Recognition of a DUF6457 domain protein by an antibody Fv

The target was a DUF6457 domain-containing protein from Raineyella, or possibly one domain of it: MTEEWASLTDWIGILAHHIDTDDFELSKDDILTLLDLARDASHQVERAASPLTMFLVGVAVGRGGSLGKVAAQATALVLSLDDHTADPESEDVDIDADIDAEPDIDADVQ

The starting binder was an antibody Fv, made of a VH and a VL chain: VH: QITLKESGPTLVKPTQTLTLTCTVSGFSLTSYGVNWIRQPPGKALEWLGVILKAGSTRYNAAFMSRLTITKDNSKNQVVLTMNNMDPVDTATYYCARYSDDIFSLSFAYWGQGTLVTVSS VL: DIQMTQSPSSLSASVGDRVTITCKASQDIINYLAWYQQKPGKAPKLLIYDASNRATGVPDRFSGSGYGTDFTFTISSLQPEDIATYFCQQDLNSRQTFGQGTKLEIK

Predicted structure:
């Protein structure tokens, strides 16, 4: 970023004007919320997920969603993601509790 | 100032369970995950796993069967538990945090490391 | 797993020399590559992130370049305090992997 963009706020204003979104108010709290979501998506999913998440949030807001609500929904999803968590209830193994790594789970021996 | 510090035993016998504690300062465990990385003497760094801000974990597949990472947010502590230790697990164990860059997963903050020797 | 291969494994150079270390990824990692310096008995120190960006406080004699699978780390004028082992690391996602390291010695 060059010095002529002395602040992030200046850049956001210039961009919003050029893409005709300056009727949307992006508060300092909104910016902090979006930055936290970007970080969460990067850490919980992968680095490429951040810009894609921001785009989808933008689409939802453009369709009439509240930024605060949409960002909270995205954050809740991102933070709930499990890969190999030790939390027993978040495993993708059969919730029917017959998952015990038994042969009936082997019935998935597909 | 962000700090991480590993503590725990430096000598463990084969088959025993290793428990290491990472104590953090200068950031909240509700805001950032903490990674465990080890380095056998003279060898490359190996990523072991991470506990993320909301408590979910990711583990290196090679260690997944015997590795557990937990935390206590109020105590600023992250705990590594590794079962069935073997002499090949002799290494310096580090805890580390991601950089302040919101997109980067590089490790800008490291503990000093603790050498764990596994021998009879 | 993404494998990171460094060359050379060790290197001996004189103060003032230009030093180059390479790192190759087994698949495209875009520019999601970091370089670390590790001195004996110390934790690694982050020098370069995103292939070419210097971390805060890192002298400008350290630089990096590359994209995709082939990456280069350069010390433009070697100083005595640069004796260390240097590692690359991919950070495409949370399952990071490291190069085996390049040990740098001063003649």
């Amino acid at each position: 970023m060059t010095e002529e963009w002395a602040s992030l706020t200046d850049w956001i204003g210039i961009l919003a004007h050029h893409i005709d979104t300056d009727d949307f108010e992006l508060s300092k709290d909104d910016i902090l919320t979006l930055l936290d979501l970007a970080r969460d998506a990067s850490h919980q999913v992968e680095r490429a997920a951040s810009p894609l998440t921001m785009f989808l949030v933008g689409v939802a807001v453009g369709r009439g969603g509240s930024l605060g609500k949409v960002a909270a929904q995205a954050t809740a999803l991102v933070l709930s993601l499990d890969d190999h968590t030790a939390d027993p209830e978040s495993e993708d193994v059969d919730i029917d509790a017959d998952i015990d790594a038994e042969p009936d789970i082997d019935a998935d021996v597909q | 100032q962000i700090t991480l510090k590993e503590s725990g035993p430096t000598l463990v016998k084969p088959t025993q369970t290793l428990t290491l504690t990472c104590t953090v300062s200068g950031f909240s465990l509700t805001s950032y995950g903490v990674n465990w990385i080890r380095q056998p003497p003279g060898k490359a760094l190996e990523w072991l796993g991470v506990i993320l801000k909301a408590g979910s974990t990711r583990y290196n597949a090679a260690f997944m069967s015997r590795l557990t990472i937990t935390k206590d947010n109020s105590k600023n502590q992250v705990v590594l538990t590794m079962n069935n230790m073997d002499p090949v697990d002799t290494a310096t164990y580090y805890c580390a945090r991601y950089s302040d860059d919101i997109f980067s997963l590089s490790f800008a903050y490291w503990g000093q490391g603790t050498l764990v020797t596994v021998s009879s | 797993d993404i494998q990171m291969t460094q060359s050379p494994s060790s290197l001996s150079a004189s103060v003032g020399d230009r030093v180059t270390i390479t790192c190759k990824a087994s698949q495209d990692i875009i520019n999601y590559l970091a370089w670390y310096q590790q001195k004996p008995g110390k934790a690694p120190k982050l020098l370069i992130y995103d292939a070419s960006n210097r971390a805060t406080g890192v002298p400008d004699r350290f630089s990096g370049s590359g994209y995709g699978t082939d990456f280069t780390f350069t010390i433009s004028s070697l100083q005595p305090e640069d004796i260390a082992t240097y590692f690359c690391q991919q950070d495409l996602n949370s399952r990071q992997t490291f190069g085996q390291g390049t040990k740098l010695e001063i003649k």

The site comprised a largely helical stretch of the target from L35 to S50, together with helical L79 and the loop from L81 to A86. Residues are numbered sequentially along each chain; binder residues carry VH or VL, and unprefixed residues belong to the target. All structures and outcomes were computed, not measured. Each variant was made from the best design so far, the incumbent, and compared with it.

The first variant combined VH L52F in CDR-H2 with VH I102R in CDR-H3, and was far more likely to bind, by the model. The starting Fv could not be placed reliably on the target. Now VH F52 lay against H43 and Q44, while VH R102 rested on L35 and R39, hydrogen-bonded to the L35 backbone and formed a salt bridge with D36, despite the nearby positive charge of R39. Either substitution might have settled the pose, and both were carried forward.

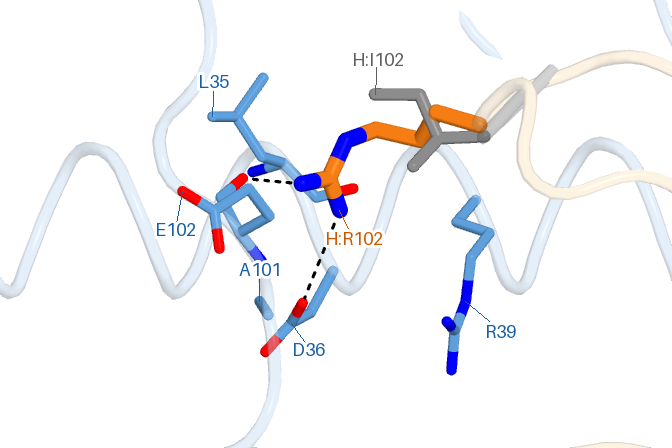
VH I102R near L35, D36 and R39, with the old binder laid onto the new pose (old side chain gray, new one orange, target residues blue). In every panel, a dashed line is a polar contact in that particular model; the text goes by what most predictions agree on, which may be fewer bonds.

VH K53H, in CDR-H2, was predicted to be beneficial. The lysine had paired with D40 but stood close to R39. Histidine hydrogen-bonded to D40 and packed against it, and, being mostly uncharged, probably eased the repulsion. The pose shifted: VH R58 engaged L81, the VH R102 backbone bonded to H43, and VH S56 lost its bond to the L79 backbone. This variant became the incumbent.

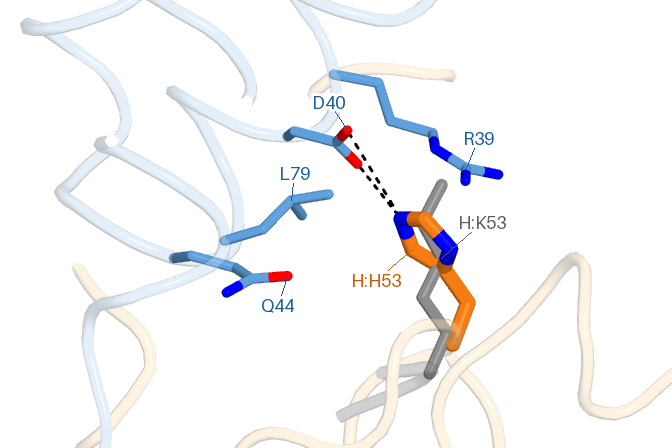
VH K53H with R39, D40, Q44 and L79.

Pairing VH S31E in CDR-H1 with VH F52M made the Fv less likely to bind, by the model. The backbone hydrogen bond from VH S31 to R39 disappeared, and the glutamate only grazed that arginine. Methionine still covered H43 and Q44, though perhaps less well than a rigid ring. Either change could have been responsible, and neither was kept.

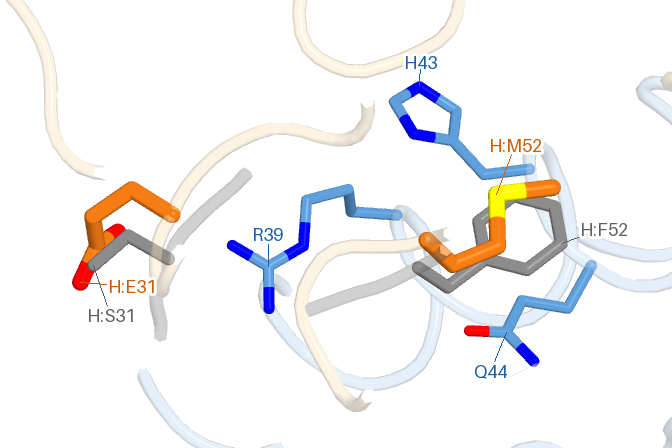
VH S31E and VH F52M with R39, H43 and Q44.

VH S104R in CDR-H3 with VL D50I in CDR-L2 was predicted to be strongly deleterious, and yielded no dependable pose. In the incumbent, the VH S104 backbone had bonded to H43 and VL D50 had formed a salt bridge with R47. Removing that acid while adding a positive charge plausibly made the surface inhospitable to R47.

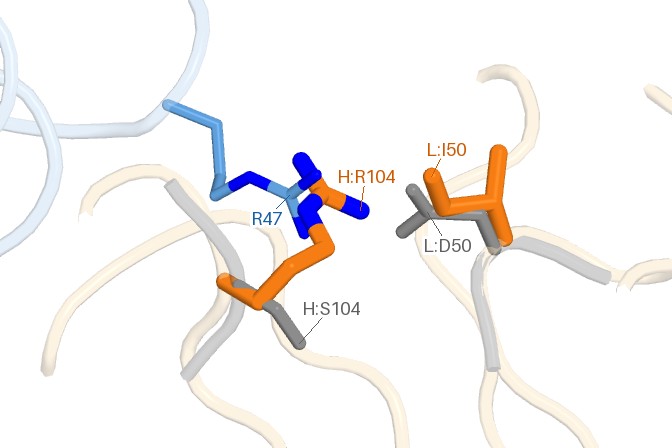
VH S104R and VL D50I near R47, laid onto the incumbent's pose.

A variant carrying VH F52S and, in CDR-H3, VH D101T was far less likely to bind, by the model. Serine scarcely reached Q44 and no longer covered H43. The pose moved, breaking the hydrogen bonds from VH R58 to L81 and from VH R102 to H43, although VH R58 found D83. Neither residue at VH 101 touched the target consistently, so loss of the ring was the likelier cause.

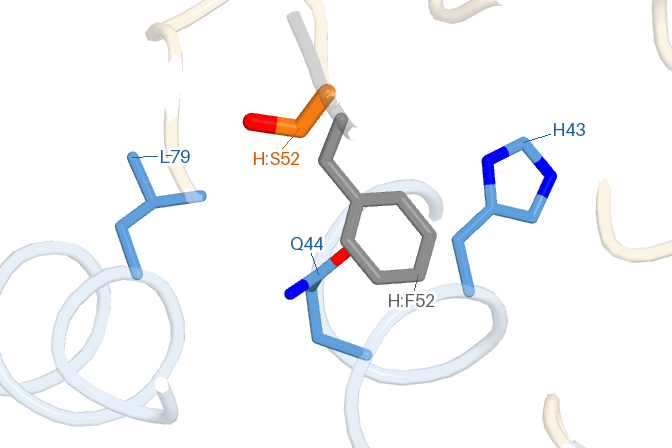
VH F52S with H43, Q44 and L79.

The same positions were changed in VH F52R with VH D101Y, a combination predicted to be strongly deleterious. The complex could no longer be modelled with confidence. A flexible, charged arginine may have been a poor replacement for the ring on H43 and Q44, but an effect of the tyrosine on CDR-H3 could not be excluded.

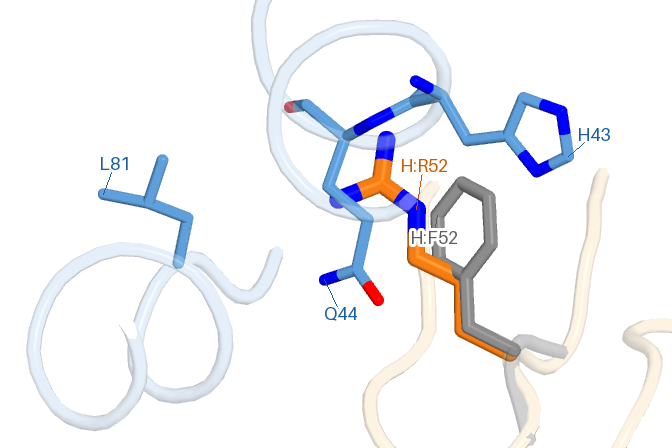
VH F52R near H43, Q44 and L81, laid onto the incumbent's pose.

With VH A54I in CDR-H2 and VL D50Q, binding was far less likely, by the model, and no reliable arrangement emerged. VH A54 had fitted against L79, where a branched side chain may have lacked room. Glutamine at VL 50 remained polar but could not supply the charge that had paired with R47. The two effects could not be separated.

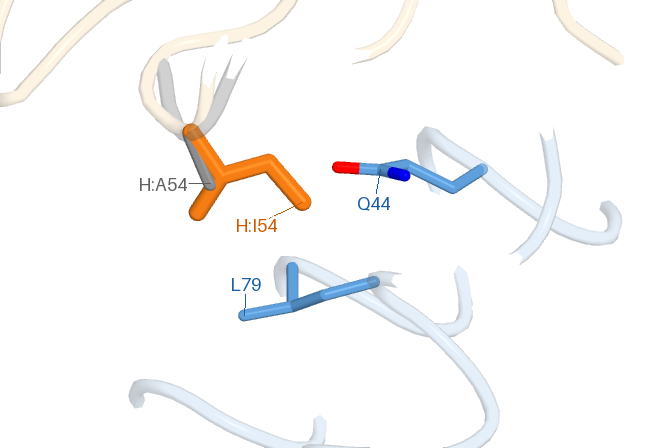
VH A54I near Q44 and L79, laid onto the incumbent's pose.

VH T57K in CDR-H2 and VL L92K in CDR-L3 were together predicted to be beneficial. The main chain of VH 57 still bonded to D82 and the D83 backbone, and that of VL 92 to the R47 backbone, while the threonine side-chain bond to D82 was lost. These contacts did not explain the gain, though added positive charge may have suited the acidic target at longer range. Both lysines passed into the new incumbent.

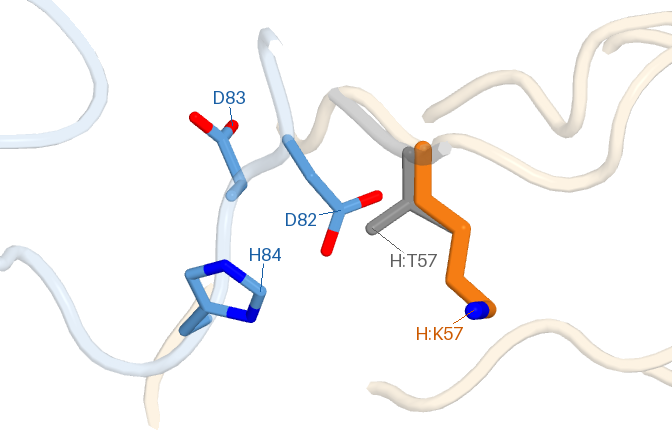
VH T57K with D82, D83 and H84.

Combining VH A54W with VH R58Y, both in CDR-H2, left the Fv far less likely to bind, by the model, and its placement uncertain. VH R58 had packed against L81 and hydrogen-bonded to the backbones of Q44 and L81, linking the two parts of the site. Tyrosine probably could not reproduce that link, and tryptophan may have crowded L79 where alanine had fitted.

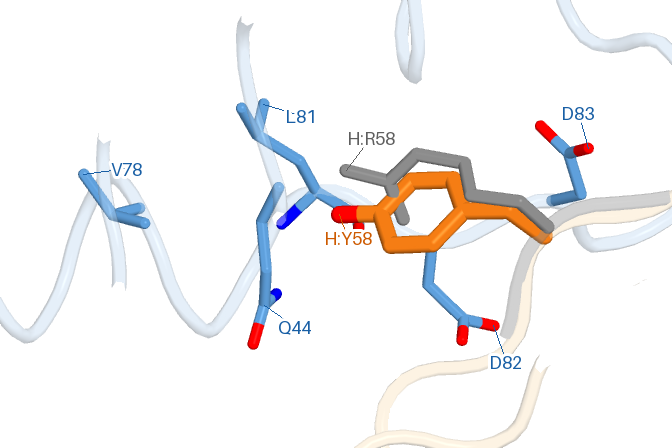
VH R58Y near Q44, L81, D82 and D83, laid onto the incumbent's pose.

For VH F52G with VH R102F, the predicted effect was strongly deleterious. Glycine gave up the packing on H43 and Q44. Phenylalanine at VH 102 retained contact with R39 and the main-chain bond to H43, but lost L35 and D36. In the shifted pose, VH R58 left L81 for D83 and VH F103 no longer packed against S42. Both substitutions removed contacts, so neither could be blamed alone.

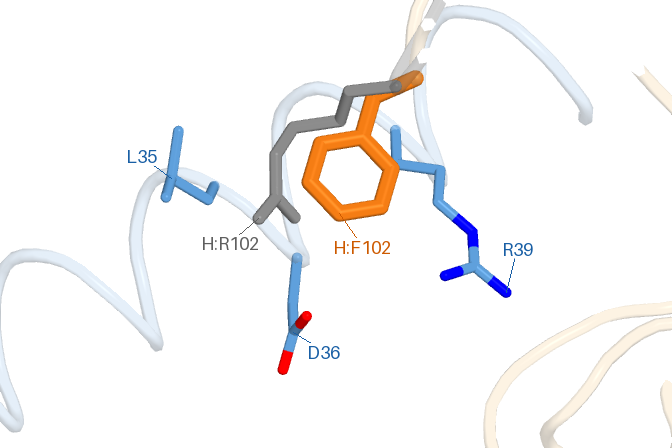
VH R102F with L35, D36 and R39.

VH K57H with VL R95I, in CDR-L3, was predicted to be about neutral, and the incumbent stood. Histidine preserved the main-chain bonds to D82 and D83 and added a side-chain bond to D82. Isoleucine forfeited the salt bridge from VL R95 to D83, and VH R58 let go of L81. Those contacts were apparently either dispensable or offset by the new bond.

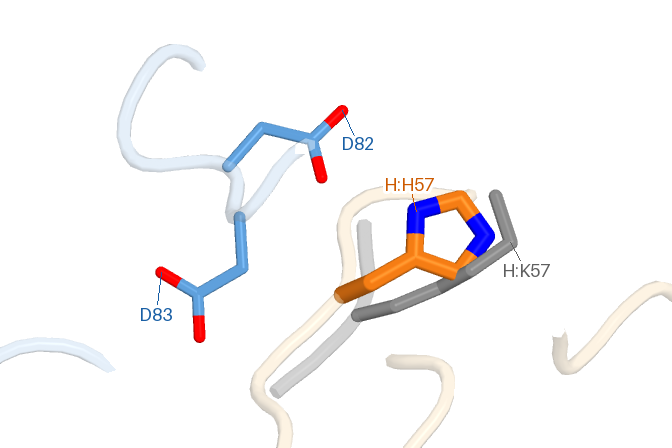
VH K57H with D82 and D83.

The single substitution VH F52E was predicted to be deleterious. Glutamate still lay against Q44 but no longer against H43, and VH R58 rearranged, leaving L81 and bonding to the backbone of H43 instead of Q44. With no accompanying substitution, this variant showed that VH 52 itself mattered, probably because a flat, nonpolar ring covered this patch better than a carboxylate did.

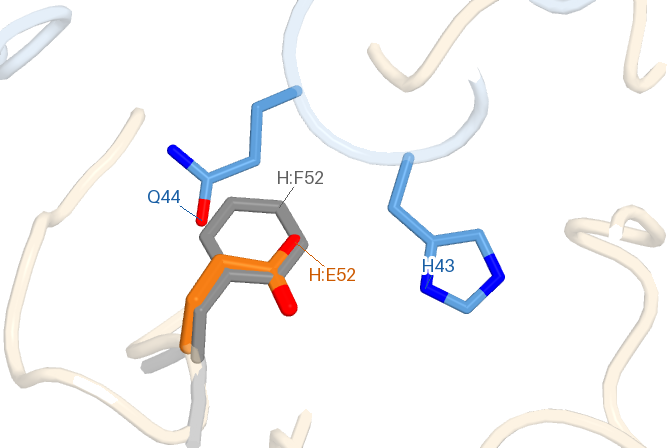
VH F52E with H43 and Q44.

VH S56W, in CDR-H2, made the Fv far less likely to bind, by the model. Serine had hydrogen-bonded to Q44 and rested against D82. Tryptophan spread over L79, D82, D94 and I95 but lost the Q44 bond, and as the pose shifted, VH A54 parted from L79 and the VH S104 backbone from H43. The large ring seemed to gain its contacts at the expense of the surrounding fit.

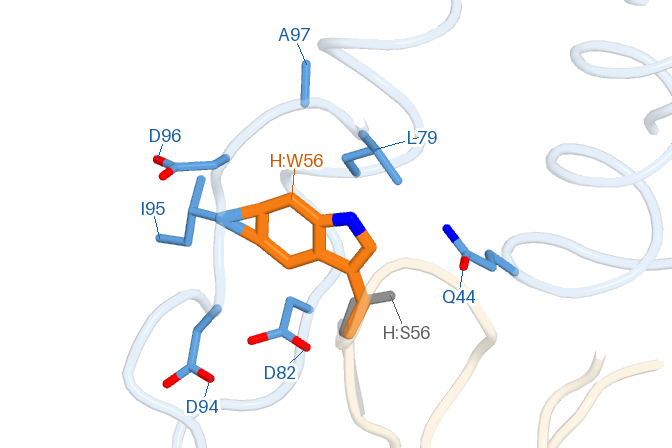
VH S56W near Q44, L79, D82, D94 and I95, with the old binder laid onto the new pose.

The pair VH F103L, in CDR-H3, and VL R95F had a roughly neutral predicted effect and was not adopted. Leucine lost contact with S50 but kept the packing on A38 and S42 and the main-chain bonds to S42 and R47. VL F95 merely brushed D83, while VH Y59 gained contact with T85. Once again, the salt bridge to D83 was removed without evident net cost.

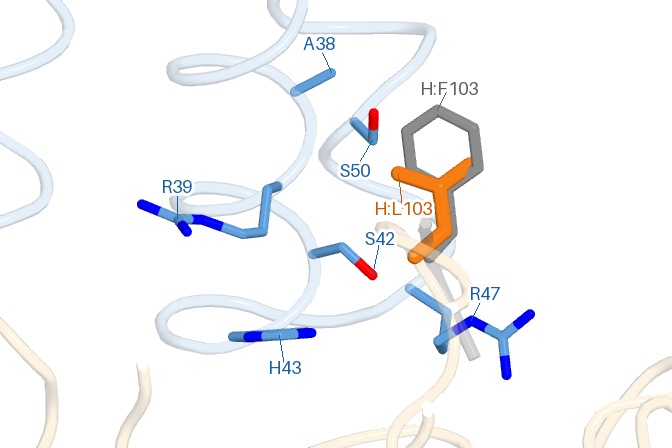
VH F103L with A38, S42, R47 and S50.

On its own, VH R102L was predicted to be about neutral, so arginine stayed. Leucine still packed against L35 and R39, and its backbone still bonded to H43. The D36 salt bridge and the bond to the L35 backbone went, as did the bond from VH F103 to R47, but so did the like charge beside R39. Packing may have been the main contribution here, with the arginine's attractions and repulsion roughly cancelling.

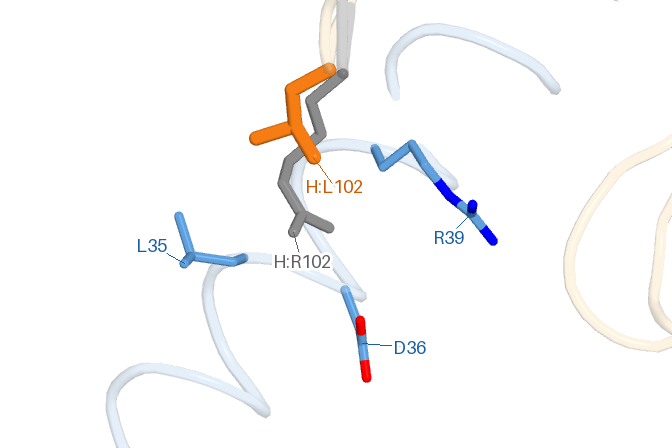
VH R102L with L35, D36 and R39.

A variant with VH K57N and VH R102V was less likely to bind, by the model. Asparagine held the main-chain bond to D83 but lost that to D82. Valine kept contact with R39 and the backbone bond to H43, but reached neither D36 nor, unlike leucine, L35. The shorter side chain, the missing D82 bond or the reduced positive charge could each have contributed.

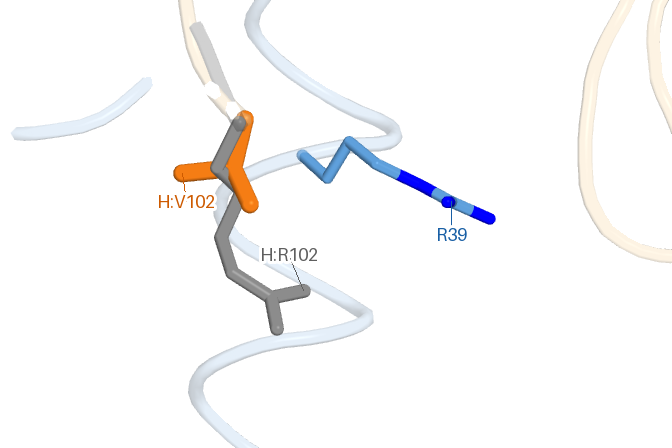
VH R102V near R39, with the old binder laid onto the new pose.

The best design overall carried VH L52F, VH K53H, VH T57K, VH I102R and VL L92K. By the model, it was far more likely to bind than the starting Fv, and its interface was predicted with moderate confidence.

Its sequence was: VH: QITLKESGPTLVKPTQTLTLTCTVSGFSLTSYGVNWIRQPPGKALEWLGVIFHAGSKRYNAAFMSRLTITKDNSKNQVVLTMNNMDPVDTATYYCARYSDDRFSLSFAYWGQGTLVTVSS VL: DIQMTQSPSSLSASVGDRVTITCKASQDIINYLAWYQQKPGKAPKLLIYDASNRATGVPDRFSGSGYGTDFTFTISSLQPEDIATYFCQQDKNSRQTFGQGTKLEIK

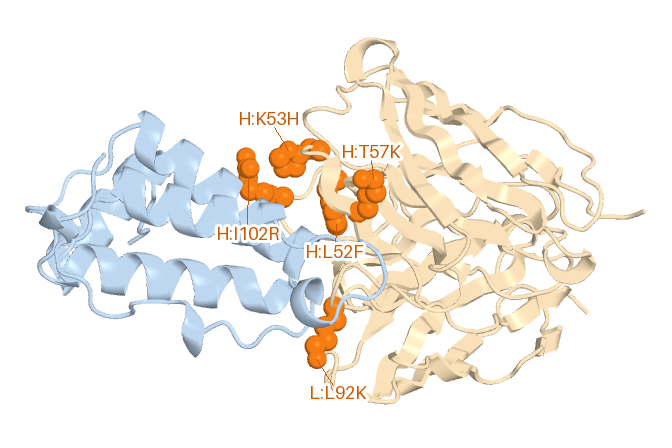
The whole final complex, with the target pale blue, the binder pale orange and the side chains that differ from the start as orange spheres.

The predictions favored an interface carried by CDR-H2 and CDR-H3, with VL gathered around R47. In CDR-H2 they favored phenylalanine at VH 52 over H43 and Q44, histidine rather than lysine at VH 53 beside D40, and a small hydrogen-bonding residue at VH 56 for Q44. In CDR-H3, arginine and leucine at VH 102 each spanned L35 and R39 and served about equally, while VH 103 appeared to accept phenylalanine or leucine against A38 and S42. On the weaker evidence of paired substitutions, the predictions also favored alanine at VH 54 against L79, arginine at VH 58, an acid at VL 50 for R47, and lysines at VH 57 and VL 92. The salt bridge from VL 95 to D83 seemed optional.

The changes most clearly disfavored were an acid at VH 52 and tryptophan at VH 56. Every other variant that replaced VH F52 also fared worse, as did those that enlarged VH A54 or removed the charge of VL D50, although each of these carried a second substitution.